The target is an HTH cro/C1-type domain-containing protein from Vibrio.

Target sequence: MQPNNVNALPSSSDLTSSSTCQLINELRSKRNRINMSQEDLASFCDTSASHISKIENLRVVPRLDTFLRMCLALNVEVTILTR

Starting antibody Fv, numbered sequentially along each chain: VH: EVQLQQSGPELVKPGASVKMSCKASGYTFTDHTMHWVKQKPGQGLEWIGYILTSTGSTKYNEKFKGKATLTSDKSSSTAYMELSSLTSEDSAVYYCARLPSNVYWGQGTLVTVSA VL: DIVMTQSPATLSVTPGDRVSLSCRASQSIRKLLHWYRQKSHESPRLLIKYASRLESGIPSRFSGSGSGSDFTLSINSVEPEDVGVYYCQNLYDYPYTFGSGTKLEIK

Predicted complex (target, then binder):
Amino acid sequence: MQPNNVNALPSSSDLTSSSTCQLINELRSKRNRINMSQEDLASFCDTSASHISKIENLRVVPRLDTFLRMCLALNVEVTILTR
Amino acid sequence: EVQLQQSGPELVKPGASVKMSCKASGYTFTDHTMHWVKQKPGQGLEWIGYILTSTGSTKYNEKFKGKATLTSDKSSSTAYMELSSLTSEDSAVYYCARLPSNVYWGQGTLVTVSA
Amino acid sequence: DIVMTQSPATLSVTPGDRVSLSCRASQSIRKLLHWYRQKSHESPRLLIKYASRLESGIPSRFSGSGSGSDFTLSINSVEPEDVGVYYCQNLYDYPYTFGSGTKLEIK
Repeated sequence: MQPNNVNALPSSSDLTSSSTCQLINELRSKRNRINMSQEDLASFCDTSASHISKIENLRVVPRLDTFLRMCLALNVEVTILTR
Repeated sequence: EVQLQQSGPELVKPGASVKMSCKASGYTFTDHTMHWVKQKPGQGLEWIGYILTSTGSTKYNEKFKGKATLTSDKSSSTAYMELSSLTSEDSAVYYCARLPSNVYWGQGTLVTVSA
Repeated sequence: DIVMTQSPATLSVTPGDRVSLSCRASQSIRKLLHWYRQKSHESPRLLIKYASRLESGIPSRFSGSGSGSDFTLSINSVEPEDVGVYYCQNLYDYPYTFGSGTKLEIK
């Protein structure tokens, strides 16, 4: 991480950044499809609607616990495939 | 118009099992988590567990592990709960509910366990 | 398990009264709490989501406040239709426990 720029998302050409952006975009699409407001999602995640907006606009990366609560609110399971 | 239609009342003998249903309509079944709640006559509400209807993954209140089994069928938009080894303590109304933000409750299924 | 304690157990009021119902969690649940009303022989109905946000279609006389472990549901001017049992529910972590309820009656 570069000094003084701790919250910037990597560009979409970065493989790690691309995977992060894809996951976040999938959650945003799901939230919109089910007509859940950013305020409702933020409430379940114990955060602000502004923070959810920044996450969805790829301006910040959520903590893992926030990401998992977003998934639960949206009926999305997170699984680690080891094979 | 969102509806959660639960199956009718059940009169069952101790030791038997019962499987009840919760049919969703008016929304895409796999978009929302389904919860189950127990209410004994004249008493409060007790959370049983949920099922992620997208994948079938479940989470249970430890008190109900071994008693309740949650399943779902995407093709019929229906969630199920099976109660095993019934006793009089299982006599209650059982609700399905869509949570956490877009909240709807089913009308409840009365289970009466009688010798 | 997170224990949700509601008080009083029963509240008898006159229409027009301002009332407050208490819900206390055994540990911080932040603002992750729903309030429901259950009328006789009916399913619970969501009134207040996430401690303080009024559910669509619920009269504005209902309000919720609190954060952490202490929560209040307020009814500014009780109407006869408000009779029922009021429950709080923890949404912080499973099991997503309910309080024991407060029964609201009209004198």

The structures and binding effects described here are computed predictions, not measurements.

## Round 1

How does heavy I51N with light L91Q+Y92E compare with the starting design?

Predicted affinity decreases sharply, so the start remains the running best. In CDR-L3, light Gln91 loses leucine's backbone hydrogen bond to target Arg69, while light Glu92 keeps its own. Heavy Asn51 gives up a faint contact with target Asn75, and heavy Thr30 and Thr53 lose their backbone bonds to that residue. Such scattered losses suggest a shifted pose.

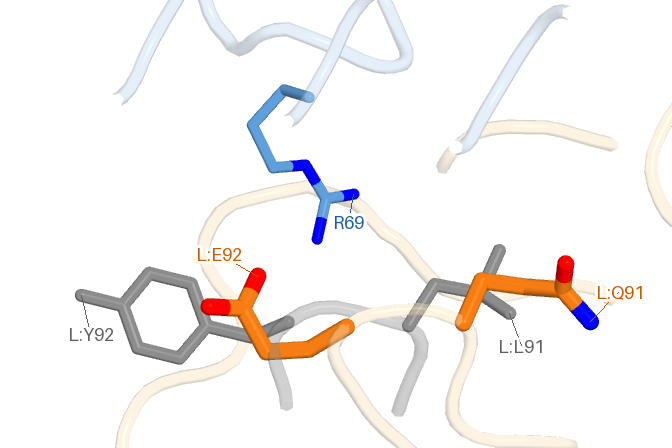
Light L91Q+Y92E beside target Arg69, with old side chains gray, new ones orange and target residues blue. Only one of the repeated predictions is pictured each time, with dashes for its possible hydrogen bonds; the discussion ignores those that don't recur across predictions.

## Round 2

What happens with heavy D31L and light Y50S?

The pair is predicted to bind far worse, and no reliable complex emerges. In the running best, heavy Asp31 of CDR-H1 rests against target Lys30 and Ile34, and light Tyr50 of CDR-L2 covers target Ser43 and Phe44. Losing either the acid near a lysine or the ring against a phenylalanine could be responsible.

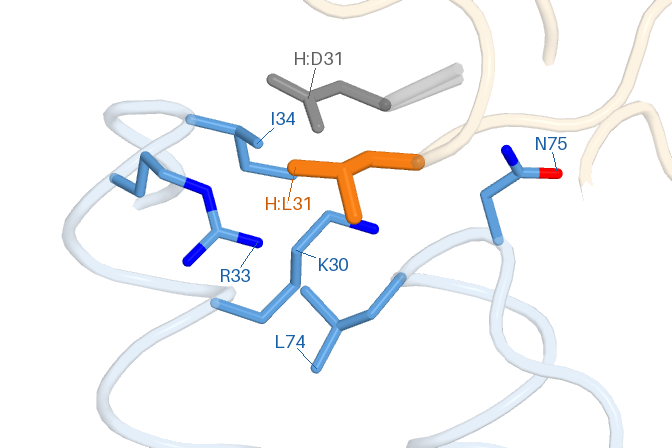
Heavy D31L, overlaid on the earlier pose, near target Lys30, Arg33 and Ile34.

## Round 3

What is the effect of heavy D31Q+P100V with light K31Q?

It is computed to be strongly unfavorable, leaving the binder's placement uncertain. Glutamine keeps heavy position 31 polar but removes its charge, and valine replaces the rigid CDR-H3 proline that lies against target Phe44. Light Lys31 has no lasting target contact to lose, so the heavy changes are the likelier causes.

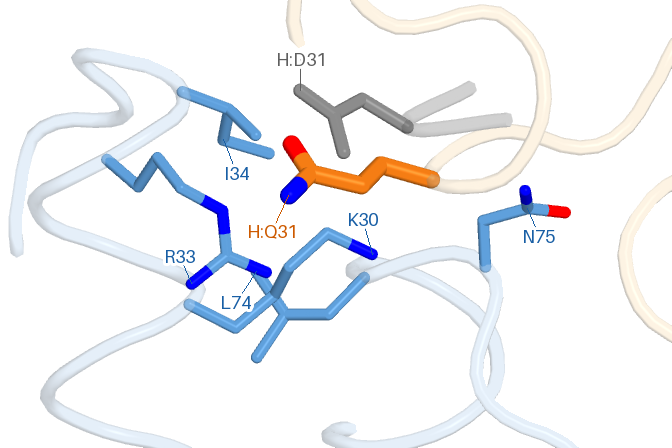
Heavy D31Q, superimposed on the earlier pose, with target Lys30, Arg33 and Ile34.

## Round 4

How does heavy Y50R+L52R with light Y92G fare?

It underperforms in silico. In CDR-H2, heavy Arg52 turns leucine's packing against target Glu77 into a salt bridge, but heavy Arg50 abandons tyrosine's contact with target Leu72. Light Gly92 lets go of target Arg69, and heavy Thr30 and Thr53 lose hydrogen bonds to target Asn75. The new charge pair apparently cannot offset these losses.

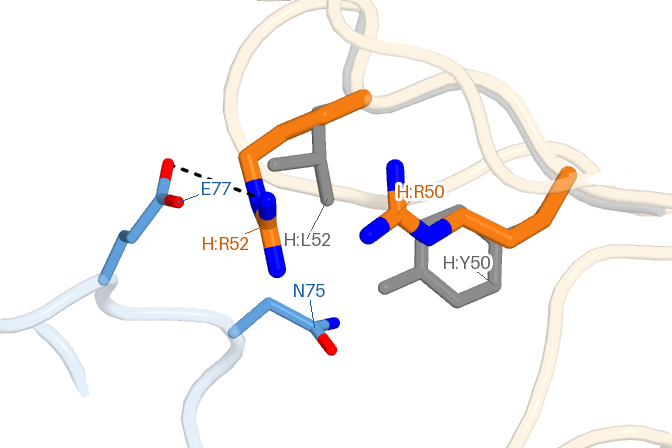
Heavy Y50R+L52R near target Asn75 and Glu77, with the old binder laid onto the new pose.

## Round 5

Where does heavy L52Y+S57R with light R53T leave the design?

Predicted affinity decreases. Heavy Tyr52 extends leucine's contact with target Glu77 to Asn75, and heavy Arg57 trades serine's hydrogen bond to Glu77 for a salt bridge. Yet heavy Thr53 and Ser54 stop bonding to target Asn75. Light Thr53 also forfeits arginine's salt bridges to target Glu39 and Asp40 and its hydrogen bond to Ser43, probably because it is short and uncharged.

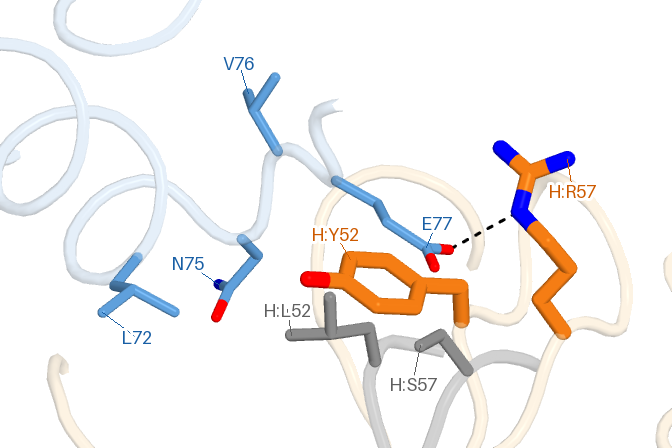
Heavy L52Y+S57R with target Leu72, Asn75, Val76 and Glu77.

## Round 6

What follows from heavy L52R+S101N and light Y50Q?

They are predicted to destabilize the complex severely, and no dependable pose is found. The original residues meet target Glu77 (heavy Leu52), Asp40 (heavy Ser101), and Ser43 and Phe44 (light Tyr50). Heavy Arg52 still allowed a defined complex in round 4, which casts suspicion on the bulkier asparagine or the missing aromatic ring.

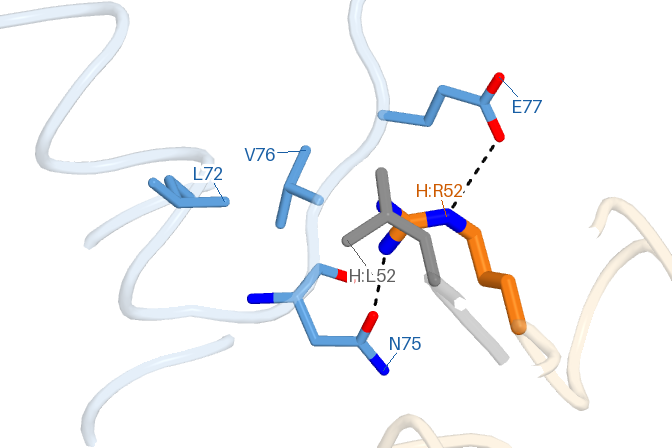
Heavy L52R near target Asn75 and Glu77.

## Round 7

What comes of heavy S54Q with light Y92V?

This design is predicted to bind better and becomes the running best, carrying both changes forward. Light Val92 preserves the hydrogen bond to target Arg69, which uses the binder's backbone and needs no aromatic ring. Heavy Gln54 only grazes target Asn75, whose backbone the serine had bonded to. These contacts do not explain the gain, and neither change can be credited alone.

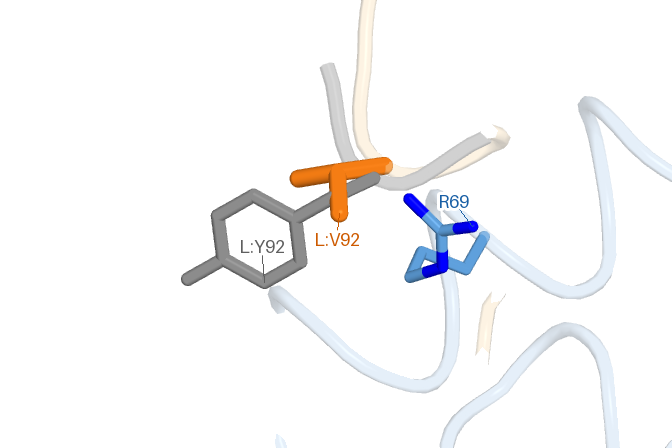
Light Y92V beside target Arg69.

## Round 8

How does the running best respond to heavy Y50A+T53Q?

Predicted affinity decreases steeply, and the binding mode is unresolved. Alanine removes the ring that meets target Leu72. Glutamine replaces a threonine that holds target Asn75 through both backbone and side chain, and its longer reach may not suit that close arrangement.

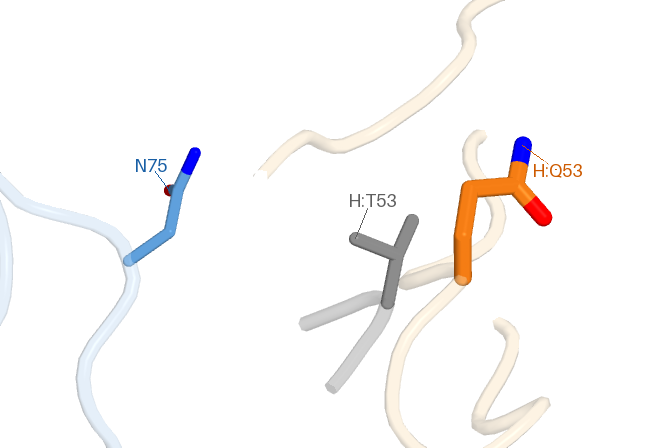
Heavy T53Q next to target Asn75.

## Round 9

What do heavy P100Q and light Y50F do together?

The combination is computed to be unfavorable. Heavy Gln100 still contacts target Phe44, and light Phe50 retains Ser43 and Phe44 while adding Asp40. The losses lie elsewhere: heavy Tyr50 leaves target Leu72, and heavy Thr30 and Thr53 lose backbone bonds to target Asn75. Removing the proline's rigidity or the tyrosine's hydroxyl may alter how the binder sits.

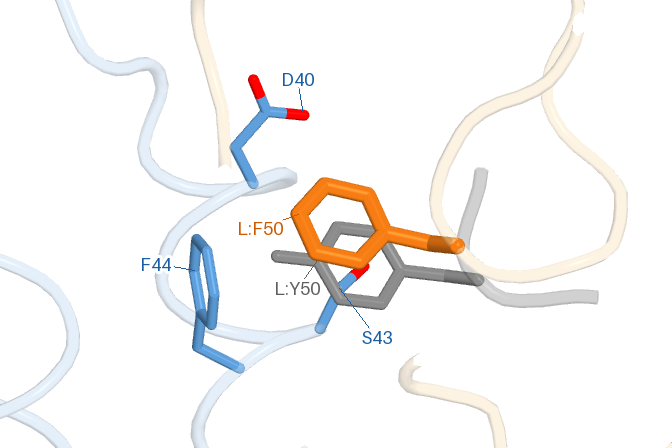
Light Y50F with target Asp40, Ser43 and Phe44.

## Round 10

How does light L91I+Y96G in CDR-L3 perform?

It underperforms in silico by a wide margin. Light Ile91 keeps the backbone bond to target Arg69 and adds packing against Phe44, while glycine erases light Tyr96's slight contact with target Leu72. Light Tyr94 now meets Leu72, heavy Tyr50 no longer does, and backbone bonds to target Asn75 disappear. The deleted ring may have supported neighboring binder residues.

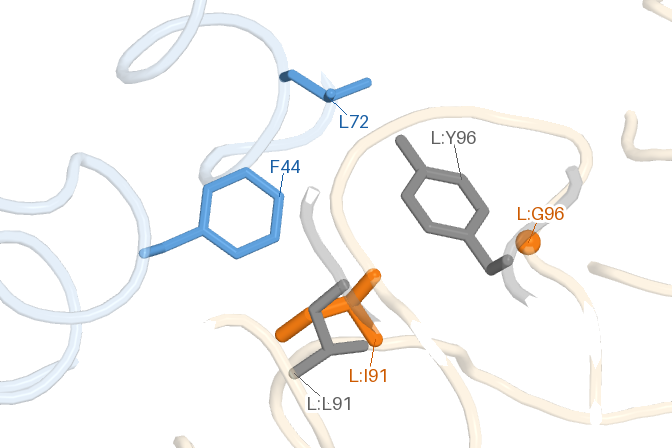
Light L91I+Y96G with target Phe44 and Leu72.

## Round 11

What results from heavy D31G with light L32H?

The variant is predicted to bind much worse and cannot be placed with confidence. In the running best, heavy Asp31 forms a salt bridge with target Arg33 besides touching Lys30 and Ile34, and glycine has no side chain for these roles. Histidine also puts a more polar group where light Leu32 of CDR-L1 makes a hydrophobic contact with target Phe44.

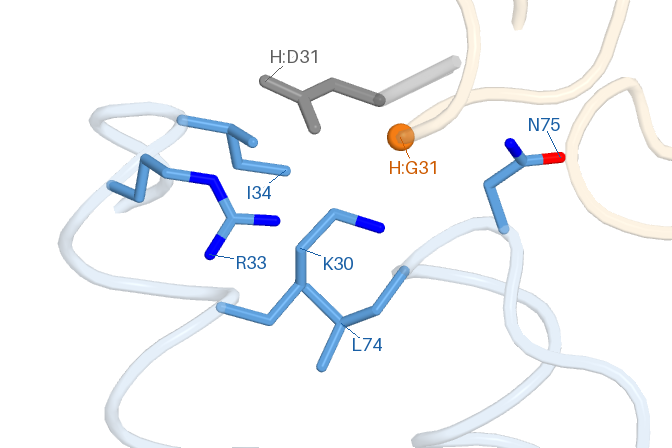
Heavy D31G, placed on the earlier pose, near target Lys30, Arg33 and Ile34.

## Round 12

How do heavy D31M and light V92R affect the complex?

They are predicted to destabilize it greatly, with no trustworthy structure to inspect. Methionine could offer packing but cannot replace the acid's salt bridge to target Arg33. Light Arg92 brings a positive charge to the position whose backbone bonds to target Arg69, so repulsion may contribute.

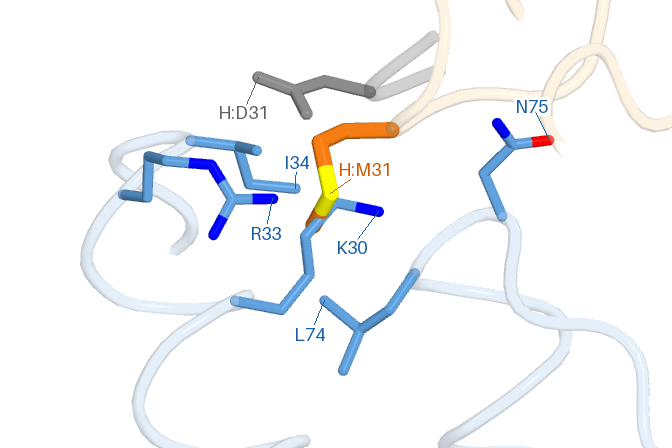
Heavy D31M, mapped onto the earlier pose, beside target Lys30, Arg33 and Ile34.

## Round 13

What is the outcome of heavy Y50F with light R53S?

Predicted affinity decreases drastically, and the docking is uncertain. Phenylalanine retains the ring that meets target Leu72, dropping only the hydroxyl. Serine is the more radical change, lacking the length and charge that let light Arg53 engage target Glu39 and Asp40. That loss seems the likelier cause, although it is not isolated.

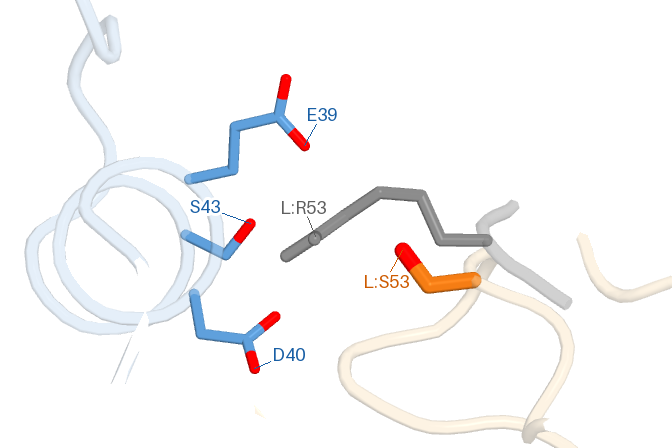
Light R53S with target Glu39, Asp40 and Ser43.

## Round 14

How does heavy I51L+T55S with light R53K compare?

It outperforms the running best in silico, and all three changes are carried forward. Light Lys53 keeps the salt bridge to target Glu39 and the hydrogen bond to Ser43, though it gives up Asp40 and the Glu39 backbone. Heavy Ser55 bonds to target Glu77 as threonine did, and heavy Leu51, like isoleucine, only brushes target Asn75. Conserved charge and hydroxyl chemistry may explain why the changes are tolerated, but the contacts reveal no source for the gain.

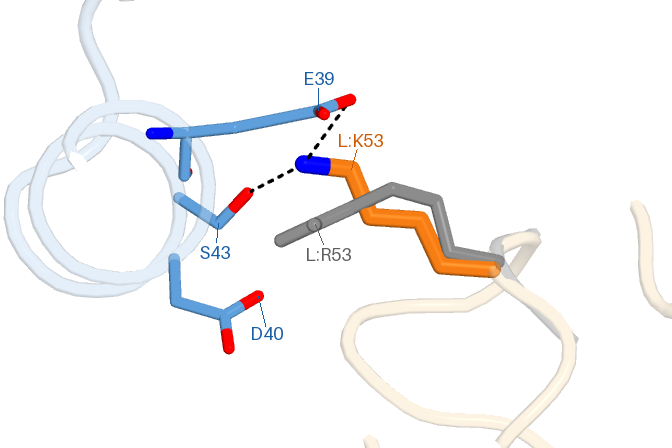
Light R53K facing target Glu39, Asp40 and Ser43.

## Round 15

What does light L32T+Y96I bring?

The pair is computed to be highly unfavorable. Light Thr32 still touches target Phe44, though with less hydrophobic surface, and light Ile96 loses tyrosine's marginal contact with target Leu72. As in round 10, light Tyr94 picks up Leu72 and heavy Thr53 loses its backbone bond to target Asn75. The recurrence hints that light Tyr96 helps shape the site.

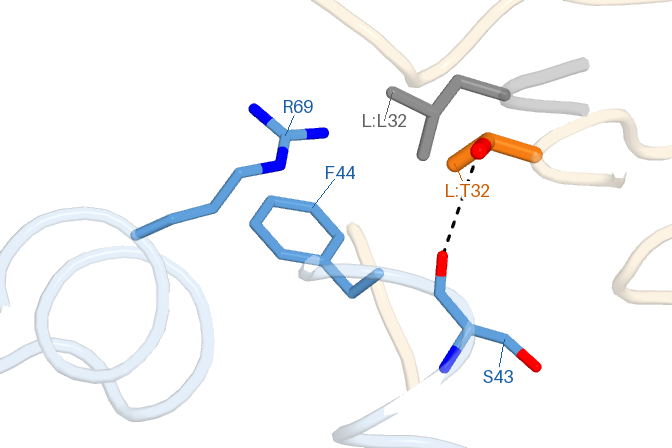
Light L32T near target Ser43, Phe44 and Arg69.

## Round 16

What happens under heavy Y50M+N102K and light Y50E?

The design is predicted to bind far worse, and its orientation is undetermined. The rings that meet target Leu72 and Phe44 are both removed, and light Glu50 may be repelled by nearby target Asp40. Heavy Lys102 adds length and charge in CDR-H3, where asparagine only skims target Ile34, Asn35 and Met36.

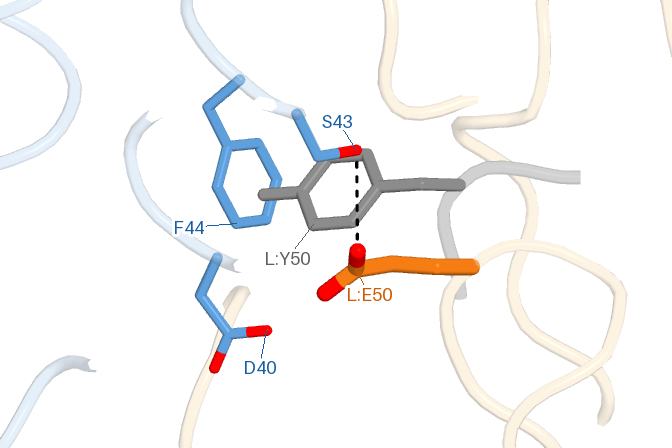
Light Y50E with target Asp40, Ser43 and Phe44.

## Round 17

How does heavy D31S+Y50L fare?

Predicted affinity decreases substantially, so the running best stands. Heavy Ser31 still touches target Ile34 but loses Lys30 and the salt bridge to Arg33. Heavy Leu50, although hydrophobic, does not maintain tyrosine's contact with target Leu72. Both the acid's charge and the ring's reach may matter.

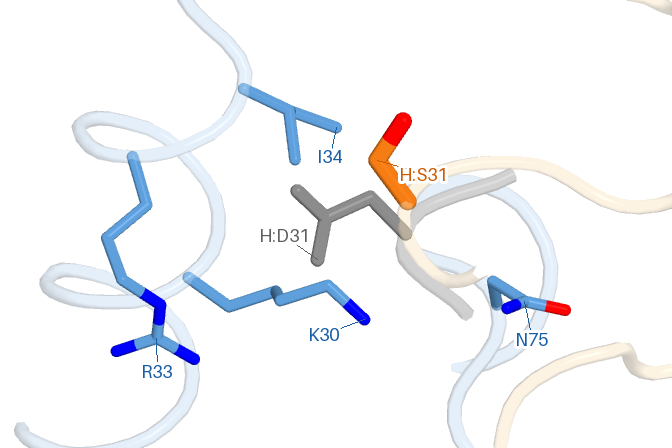
Heavy D31S beside target Lys30, Arg33 and Ile34.

## What the predictions favor

The best design overall comes from round 14 and carries heavy I51L+S54Q+T55S and light R53K+Y92V. It is predicted to bind better than the start, with a confidently modelled interface.

Final sequence: VH: EVQLQQSGPELVKPGASVKMSCKASGYTFTDHTMHWVKQKPGQGLEWIGYLLTQSGSTKYNEKFKGKATLTSDKSSSTAYMELSSLTSEDSAVYYCARLPSNVYWGQGTLVTVSA VL: DIVMTQSPATLSVTPGDRVSLSCRASQSIRKLLHWYRQKSHESPRLLIKYASKLESGIPSRFSGSGSGSDFTLSINSVEPEDVGVYYCQNLVDYPYTFGSGTKLEIK

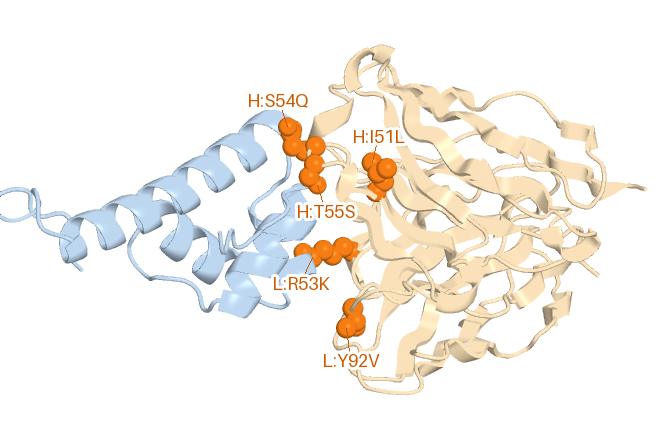
The whole final complex, with the target pale blue, the binder pale orange and side chains that differ from the start as orange spheres.

Because changes always came in groups, preferences at single positions are inferences. The predictions favor complementary charges along the target's helices: aspartate at heavy 31 for target Lys30 and Arg33, and lysine or arginine at light 53 for target Glu39. Light Lys49 and Arg30, never varied, pair with target Asp40 and Asp46.

Target Phe44 appears best served by light Leu32, light Tyr50 and heavy Pro100, and target Leu72 by heavy Tyr50, with light Tyr96 nearby. Target Arg69 takes hydrogen bonds from the backbone of light 91 and 92, where leucine and valine suit.

At the target's Asn75 to Glu77 loop, the models favor small hydroxyl side chains: threonine at heavy 33 and 53 for Asn75, and serine at heavy 55 and 57 for Glu77, alongside heavy Leu52. They argue against removing the acid at heavy 31 or the positive charge at light 53, replacing the tyrosines at heavy 50, light 50 or light 96, and gaining a salt bridge to target Glu77 at the expense of the hydrogen bonds to Asn75.